Edits to a minibinder against a Nocardia nucleoside deaminase

The binder covers a mixed surface on a nucleoside deaminase from Nocardia: a loop bearing arginines and leucines, an exposed strand edge, and one face of a helix with the loop that follows it.

Target sequence: MTASVAALVGGAAGTGSATPTCELDEPTRSAPDRLLGYRPTLEEQRFHALRMAQAIRVAAGNPKYPFGAVIVDDTGTILSEGVNKSAFHPGHHGEVVAINSYIDRHGNSGWPNTTLYTTGEPCAMCMGMIAWAKIPRVVWASSVDVIGRSGIGQIAISAIELAARSHGIYQPRYLIGGVCAEVMDPIFLNRPR

Starting binder, 63 residues: MEEIYEGLKIVGDWKLKGLVKYQGYYYLQLANKYMSIVFAVPADNAEENLEEARKEIKEFLSR

Here is the predicted structure of the unmutated complex.
């Protein structure tokens, strides 16, 4: 089970406020609630790697801009795919294409049961769309640093910073990077230019 | 803040790859050879909370 940031925020009504004195003499028991994270088991790591391999397969459809994404359910069934199509629309990054395809196939619902796998750390635009969709689990391979070194320009805001600043509308279950990066990093760095 | 940040740079086999402070939380990206993961901790009493968070993260990641 993934811890959520919302559990840590829920105590704010009783802290530092003048309101609750009788039920608030608990000593500092917030330390366990302070740590919100997800560390996958070896089996879960394999599950993520297998799904990332599918995103990498999708990315092969655009070798010049090898951004591929898949949206899956809890069993690993692929619900939609997206490859970068920015040549036709500047906002059609792999993640956006996958989300648009998801909606075309399944409607704008069911997001809590989804995980998005993408070959590159979502840019600020894509992470913003992920936040609006409230996709609770996001997994990527290559970081924005590697993508930048491959010669692809980036908005200088990491996916983590965008997600953090979206906290009022978006509390993801987890954000994991680096999955299959050993495979994906060379694909970015050696891409046709 | 740099001393707490330096103490978080390496926790076992994990390195601090990113730190974002926003609206009462620190969002910490820790990475090893295989992955990166994100933790969020409250930022109130930031120096004390980050030291306790460092210890909890170290224990969590050493499992």
């Amino acid at each position: 089970m993934t811890a959520s940031v919302a559990a840590l925020v829920g105590g704010a009504a009783g802290t530092g406020s003048a309101t609750p004195t009788c039920e608030l003499d608990e000593p500092t028991r917030s330390a366990p609630d302070r740590l919100l994270g997800y560390r996958p088991t070896l089996e879960e790591q394999r599950f993520h790697a297998l799904r990332m391999a599918q995103a990498i397969r999708v990315a092969a459809g655009n070798p010049k801009y090898p951004f591929g994404a898949v949206i899956v359910d809890d069993t690993g069934t692929i619900l939609s795919e997206g490859v970068n199509k920015s040549a036709f629309h500047p906002g059609h990054h792999g993640e956006v294409v996958a989300i648009n395809s998801y909606i075309d196939r399944h409607g704008n619902s069911g997001w809590p049961n989804t995980t998005l796998y993408t070959t590159g750390e979502p840019c600020a635009m894509c992470m913003g769309m992920i936040a609006w969709a409230k996709i609770p689990r996001v997994v990527w391979a290559s970081s924005v640093d590697v993508i930048g070194r491959s010669g692809i320009g980036q908005i200088a805001i990491s996916a983590i910073e965008l997600a953090a600043r979206s906290h009022g509308i978006y509390q993801p279950r987890y954000l994991i990077g680096g999955v299959c990066a050993e495979v994906m990093d060379p694909i970015f760095l050696n891409r046709p230019r | 803040m740099e001393e707490i940040y330096e103490g978080l740079k390496i926790v076992g086999d994990w390195k601090l790859k990113g730190l974002v402070k926003y609206q009462g939380y620190y969002y910490l990206q820790l990475a090893n050879k295989y992955m990166s993961i994100v933790f969020a901790v409250p930022a109130d009493n930031a120096e004390e909370n980050l030291e306790e968070a460092r210890k909890e993260i170290k224990e969590f990641l050493s499992r």

The binder's third strand runs past target L35 to G37 and L175 to G177. Its first two strands cover the target helix from I160 to R165, and its third helix meets target R34, L35 and R39. All structures and effects on binding here are computational judgements, not measurements.

Each candidate is made from the current lead, the best design so far, which at first is the starting binder. Edited residues always belong to the binder.

Candidate 1 is V41→W, on the third strand, where valine only grazes target R34 and L35. True or false: this edit raises affinity?

Prediction: False; expected affinity goes down. The variant cannot be placed reliably on the target. The large indole ring may need more room than this site offers.

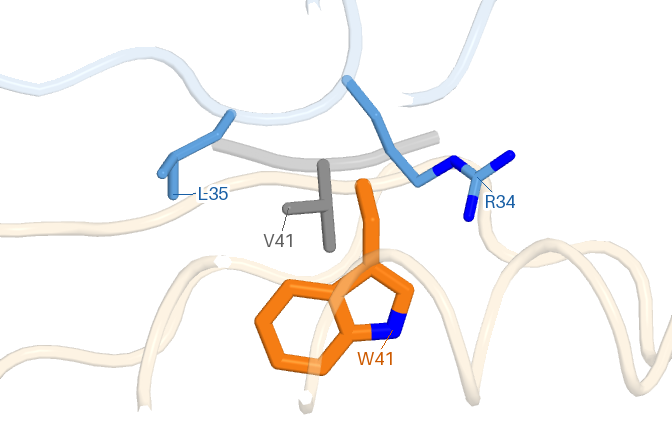
V41→W overlaid on the earlier pose near target R34 and L35, with the old side chain grey, the new one orange and target residues blue. The close-ups each come from a single predicted structure, whose polar contacts are dashed; the text counts only contacts that most of the models share.

Candidate 2 combines S36→Y and E52→F. On the third strand, S36 hydrogen-bonds to the backbone of target G177 through both its backbone and its hydroxyl. On the third helix, E52 forms a salt bridge with target R34. What is the likely effect?

Prediction: Likely a loss in binding, with no dependable binding geometry. Two polar partners give way to bulky rings, and either edit could be responsible.

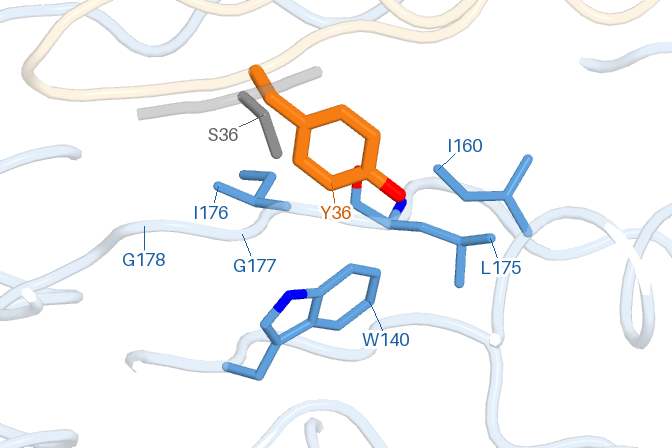
S36→Y overlaid on the earlier pose, with target W140, I160 and L175 to G178.

Candidate 3 is V38→F. This third-strand valine rests against target I160 and L175. Is complex formation favoured or disfavoured?

Prediction: Disfavoured, and the modelled arrangement is uncertain. Phenylalanine keeps the site hydrophobic, so its size or shape is the probable difficulty.

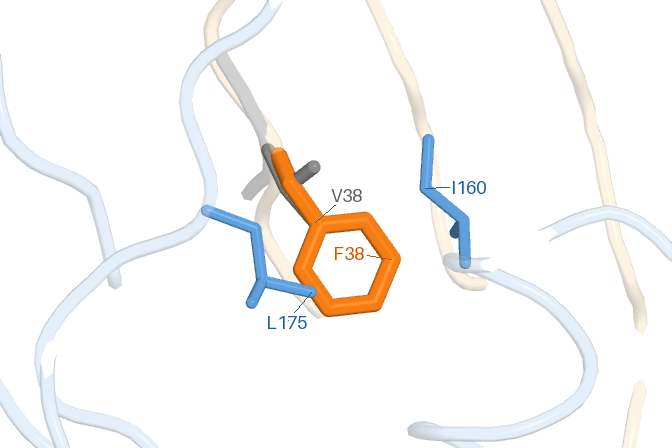
V38→F overlaid on the earlier pose, beside target I160 and L175.

Candidate 4, V38→N, replaces the same valine against target I160 and L175. Should it be a priority to make?

Prediction: No; computed binding falls, and no convincing complex emerges. Asparagine is close to valine in size, but its amide is costly to bury and it is less suited to strands. Together, the two edits suggest a need for a compact, nonpolar side chain.

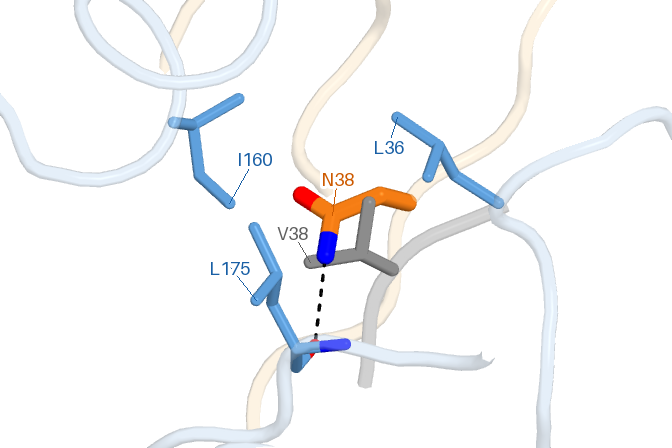
V38→N with target L36, I160 and L175.

Candidate 5 pairs V41→D with L61→Y. V41 lightly touches target R34 and L35, while L61, on the third helix, brushes target R39. How does it rank against the current lead?

Prediction: Below it, with the binder's placement unresolved. A charge beside target L35 or a larger ring near target R39 could be unfavourable, but the effects cannot be separated.

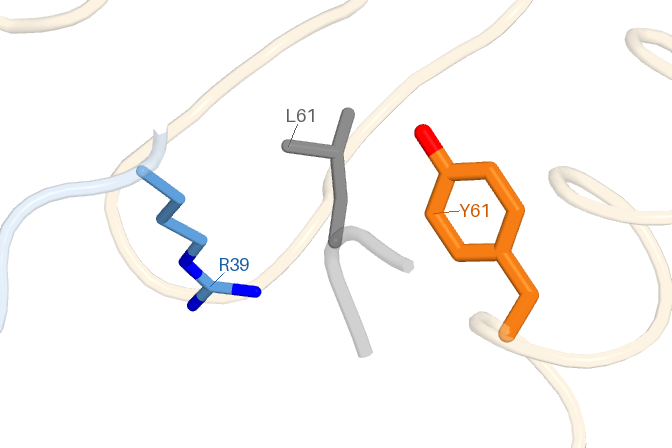
L61→Y overlaid on the earlier pose, next to target R39.

Candidate 6 carries E3→K and S36→G. E3, on the first helix, has no lasting target contact, and S36 hydrogen-bonds to target G177. True or false: the pair boosts affinity?

Prediction: False; modelled affinity drops, and the binder finds no clear position. Glycine removes the hydroxyl and may loosen the strand, although the charge reversal could also matter.

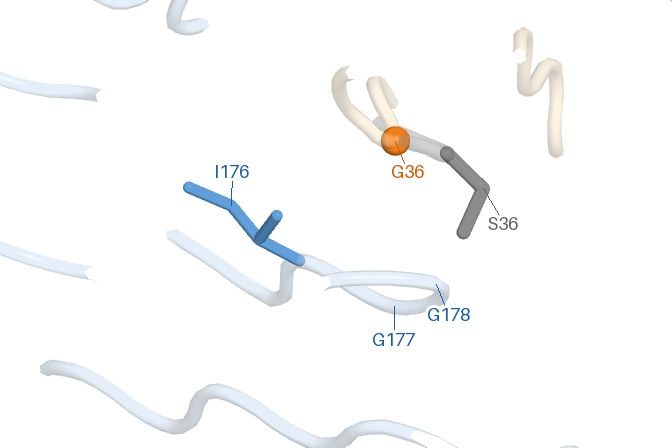
S36→G overlaid on the earlier pose, along target I176, G177 and G178.

Candidate 7 is A40→R. This third-strand alanine shares a backbone hydrogen bond with target L36. What effect is likely?

Prediction: Likely a gain in binding, and this becomes the current lead. The binder shifts, and the backbone bond now goes to target L35. R40 lies against target L36 and Q171 and hydrogen-bonds to the backbone of target P172. Arginine's long stem and polar tip plausibly reach a loop that alanine cannot.

The shift may contribute too. Binder W14 meets target R39, binder Y25 meets target H167, and binder E56 forms a salt bridge with target R34, while binder F39 leaves target L36.

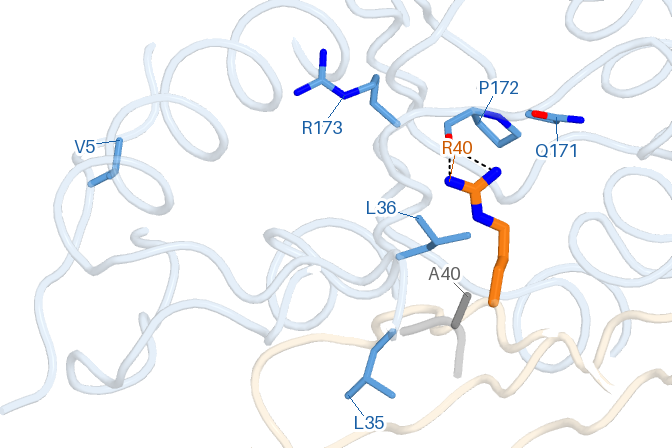
A40→R among target L35, L36, Q171 and P172.

Candidate 8 adds Y22→A and F60→I. In the current lead, Y22 on the first strand covers target A164 and R165, and F60 on the third helix touches target R29 to P32 and R39. Do these edits favour or disfavour the complex?

Prediction: They strongly favour it, and both join R40 in the current lead. A22 still touches target A164 and R165, while I60 rests on target R39 and hydrogen-bonds to it through its own backbone. Binder Q23 gains hydrogen bonds to the backbone of target R165 and H167, and binder V20 reaches target I160. A smaller residue at 22 may let its neighbours approach the helix, but neither edit can take the credit alone.

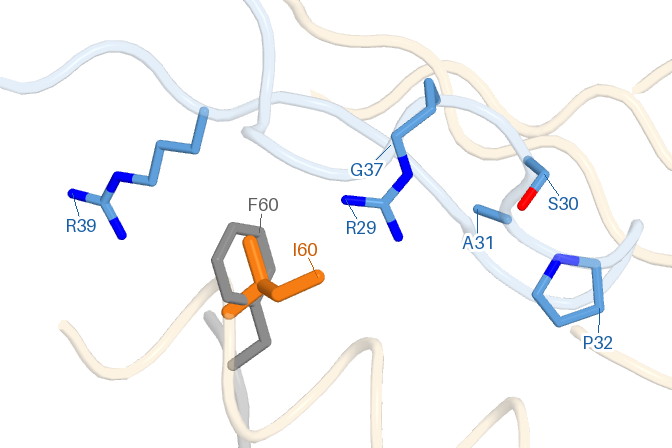
F60→I with target R29 to P32, G37 and R39.

Candidate 9 combines I37→A and E52→D. I37, on the third strand, leans on target R39, and E52 lies against target R34. Does this pair deserve priority?

Prediction: No; expected binding falls sharply. A37 only skims target Y38 and L175, and D52 has no stable target contact. Binder V38 gains a backbone bond with target L175, but binder I60 loses its bond to target R39. Both side chains are shorter, so lost reach toward either arginine could explain the result.

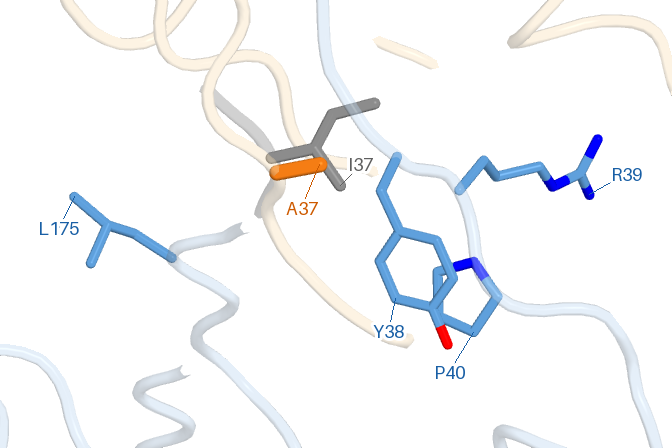
I37→A near target Y38, R39, P40 and L175.

Candidate 10 is A22→Q, where alanine sits against target A164 and R165. Where does it rank beside the current lead?

Prediction: Far below it. Glutamine touches the same residues, but binder Q23 loses its hydrogen bonds to target R165 and H167, and binder V20 leaves target I160. These contacts are also absent with tyrosine at 22, which suggests that larger side chains hold this part of the binder away from the helix.

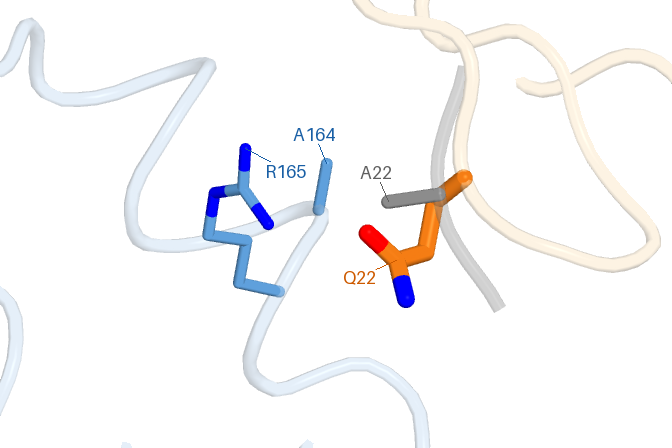
A22→Q facing target A164 and R165.

Candidate 11 is V41→L. In the current lead, this valine contacts target L36. True or false: leucine increases affinity?

Prediction: False; computed affinity stays about level, and valine is kept. L41 contacts target L35 instead, and some contacts elsewhere lapse, including the bond from binder Q23 to target H167. The site seems to tolerate a modest aliphatic change, unlike the tryptophan tried in the starting binder.

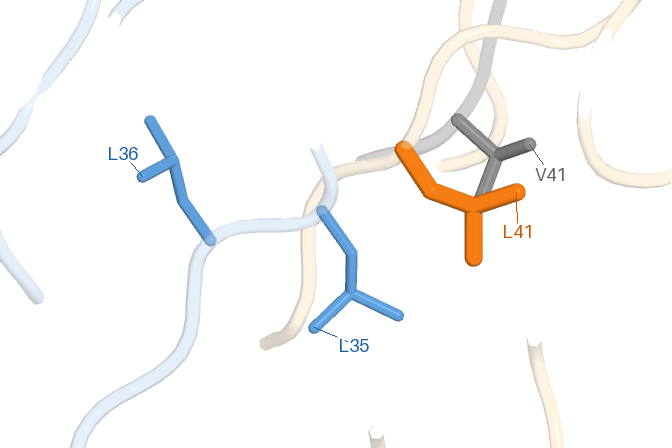
V41→L beside target L35 and L36.

Candidate 12 is N49→G, in a binder loop where asparagine makes only glancing contact with target R34. What is the probable effect?

Prediction: Probably a large loss in binding. G49 has no persistent target contact, and binder V20, A22 and Q23 lose contacts with the target helix. The local contacts do not explain so large a change, though glycine might make the loop too flexible.

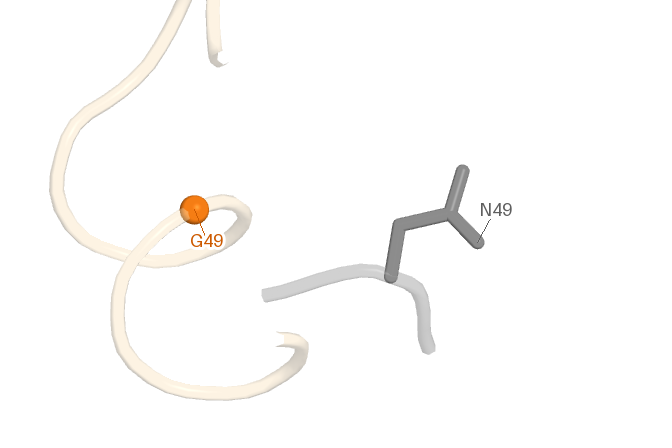
N49→G, with the old binder overlaid on the new pose and no target residue close enough to draw.

Candidate 13 is F39→Y. This third-strand ring lies over target L36 and G37. Does the added hydroxyl favour or disfavour complex formation?

Prediction: It disfavours it. Y39 keeps target G37 but trades target L36 for L35. Binder E56 also leaves target L36, and binder R63 loses a backbone bond to target R39. The hydroxyl may be hard to accommodate in a snug, nonpolar setting.

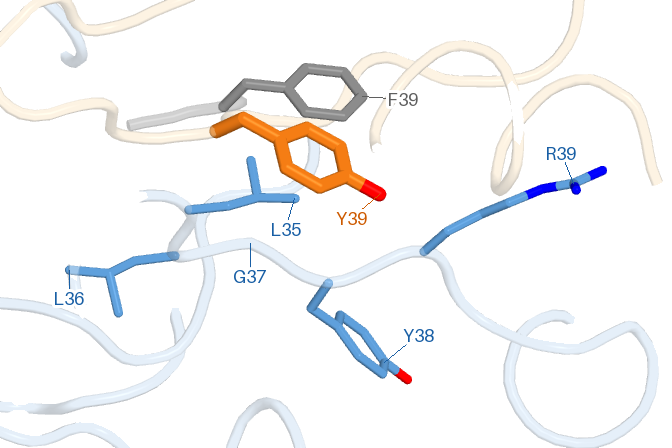
F39→Y along target L35 to R39.

Candidate 14, N49→F, returns to the loop asparagine that grazes target R34. Should it move up the list of binders to make?

Prediction: No; modelled binding drops steeply. F49 finds no steady partner on the target. Binder V41 and E56 gain contact with target L35, while binder I60 loses its bond to target R39. Since both a tiny and a bulky replacement do badly, asparagine may help shape the binder's loop, although the contacts do not establish this.

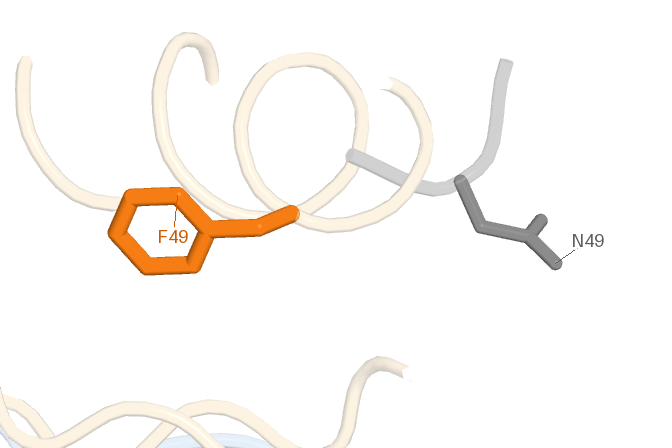
N49→F, with the old binder overlaid on the new pose and no target residue within drawing range.

Candidate 15 is S36→P. Serine nestles against target G177 and bonds to it through backbone and hydroxyl. How does this variant rank against the current lead?

Prediction: Far below it, with no trustworthy bound structure. Proline lacks both a backbone NH and a hydroxyl, and it distorts strands. Tyrosine and glycine also lack serine's short polar side chain, so the link to target G177 may matter in all three cases, though only proline is tested alone.

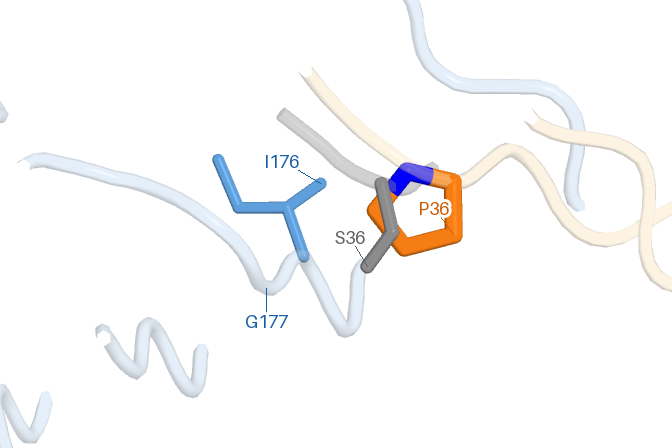
S36→P next to target I176 and G177.

Candidate 16 is V20→Y. This first-strand valine touches target I160, E161 and A164. True or false: tyrosine improves affinity?

Prediction: False; expected affinity declines. Y20 keeps target I160 and E161 and adds a hydrogen bond to target S158, but no longer touches target A164. Binder R63 also loses its bond to target R39. The new hydrogen bond apparently does not make up for a poorer fit against the helix.

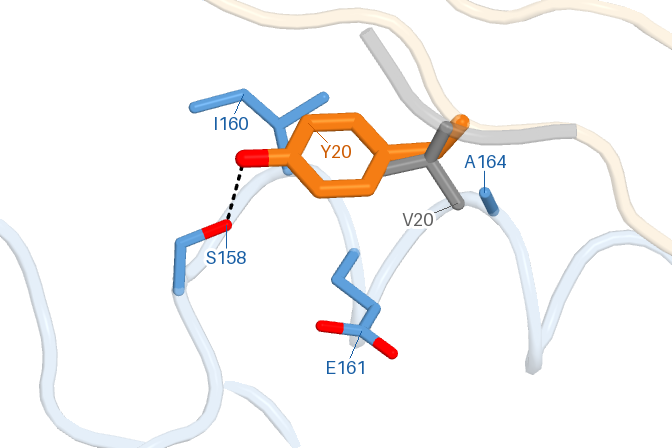
V20→Y with target S158, I160, E161 and A164.

Candidate 17 is N45→Y, on the second helix, where asparagine has no consistent target contact. What is the likely result?

Prediction: Likely a gain in binding, and the edit is kept. Y45 lies against target R34, plausibly because an aromatic face suits arginine's flat, charged group. Binder I37 gains contact with target Y38, binder V41 meets target L35, and binder V38 forms a backbone bond with target L175, although binder I60 loses its bond to target R39.

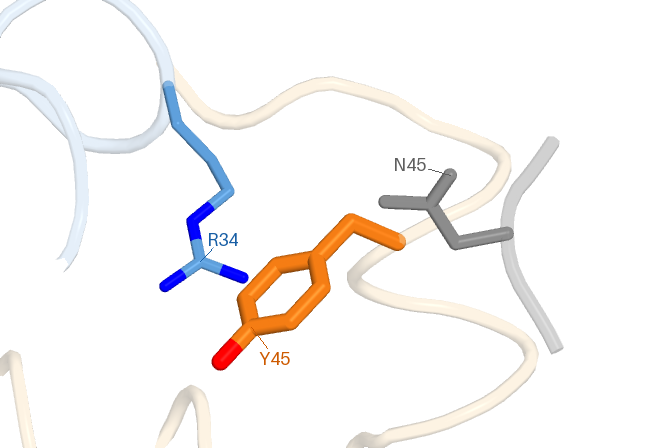
N45→Y beside target R34, with the old binder overlaid on the new pose.

Candidate 17 is the best design overall. It carries Y22→A, A40→R, N45→Y and F60→I, has a confidently modelled interface, and ranks far above the starting binder in predicted binding.

Final sequence: MEEIYEGLKIVGDWKLKGLVKAQGYYYLQLANKYMSIVFRVPADYAEENLEEARKEIKEILSR

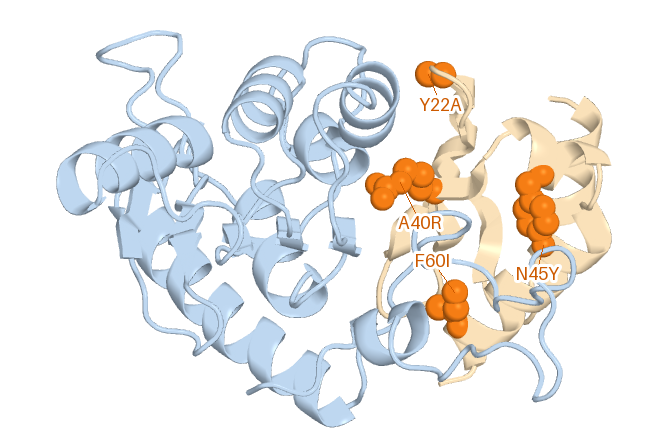
The final complex, with the target pale blue, the binder pale orange and side chains that differ from the start as orange spheres.

For this target, the predictions favour a binder whose third strand makes backbone hydrogen bonds from positions 36, 38 and 40 to target G177, L175 and L36. Along that strand they favour serine at 36, compact nonpolar valine at 38, phenylalanine at 39, arginine at 40 to reach target Q171 and P172, and valine or leucine at 41.

Against the target helix, they favour small side chains: valine at binder position 20 and alanine at 22, with binder Q23 bonding to the target backbone. Target R34 is best served by tyrosine at binder position 45, alongside a salt bridge from binder E56. Isoleucines at binder positions 37 and 60 and glutamate at 52 have support only from paired edits.

The predictions argue against bulky residues at binder positions 20, 22, 38 and 41, added polarity at 38 or 39, and replacing binder S36, particularly with proline. They also favour keeping binder N49, even though it scarcely meets the target.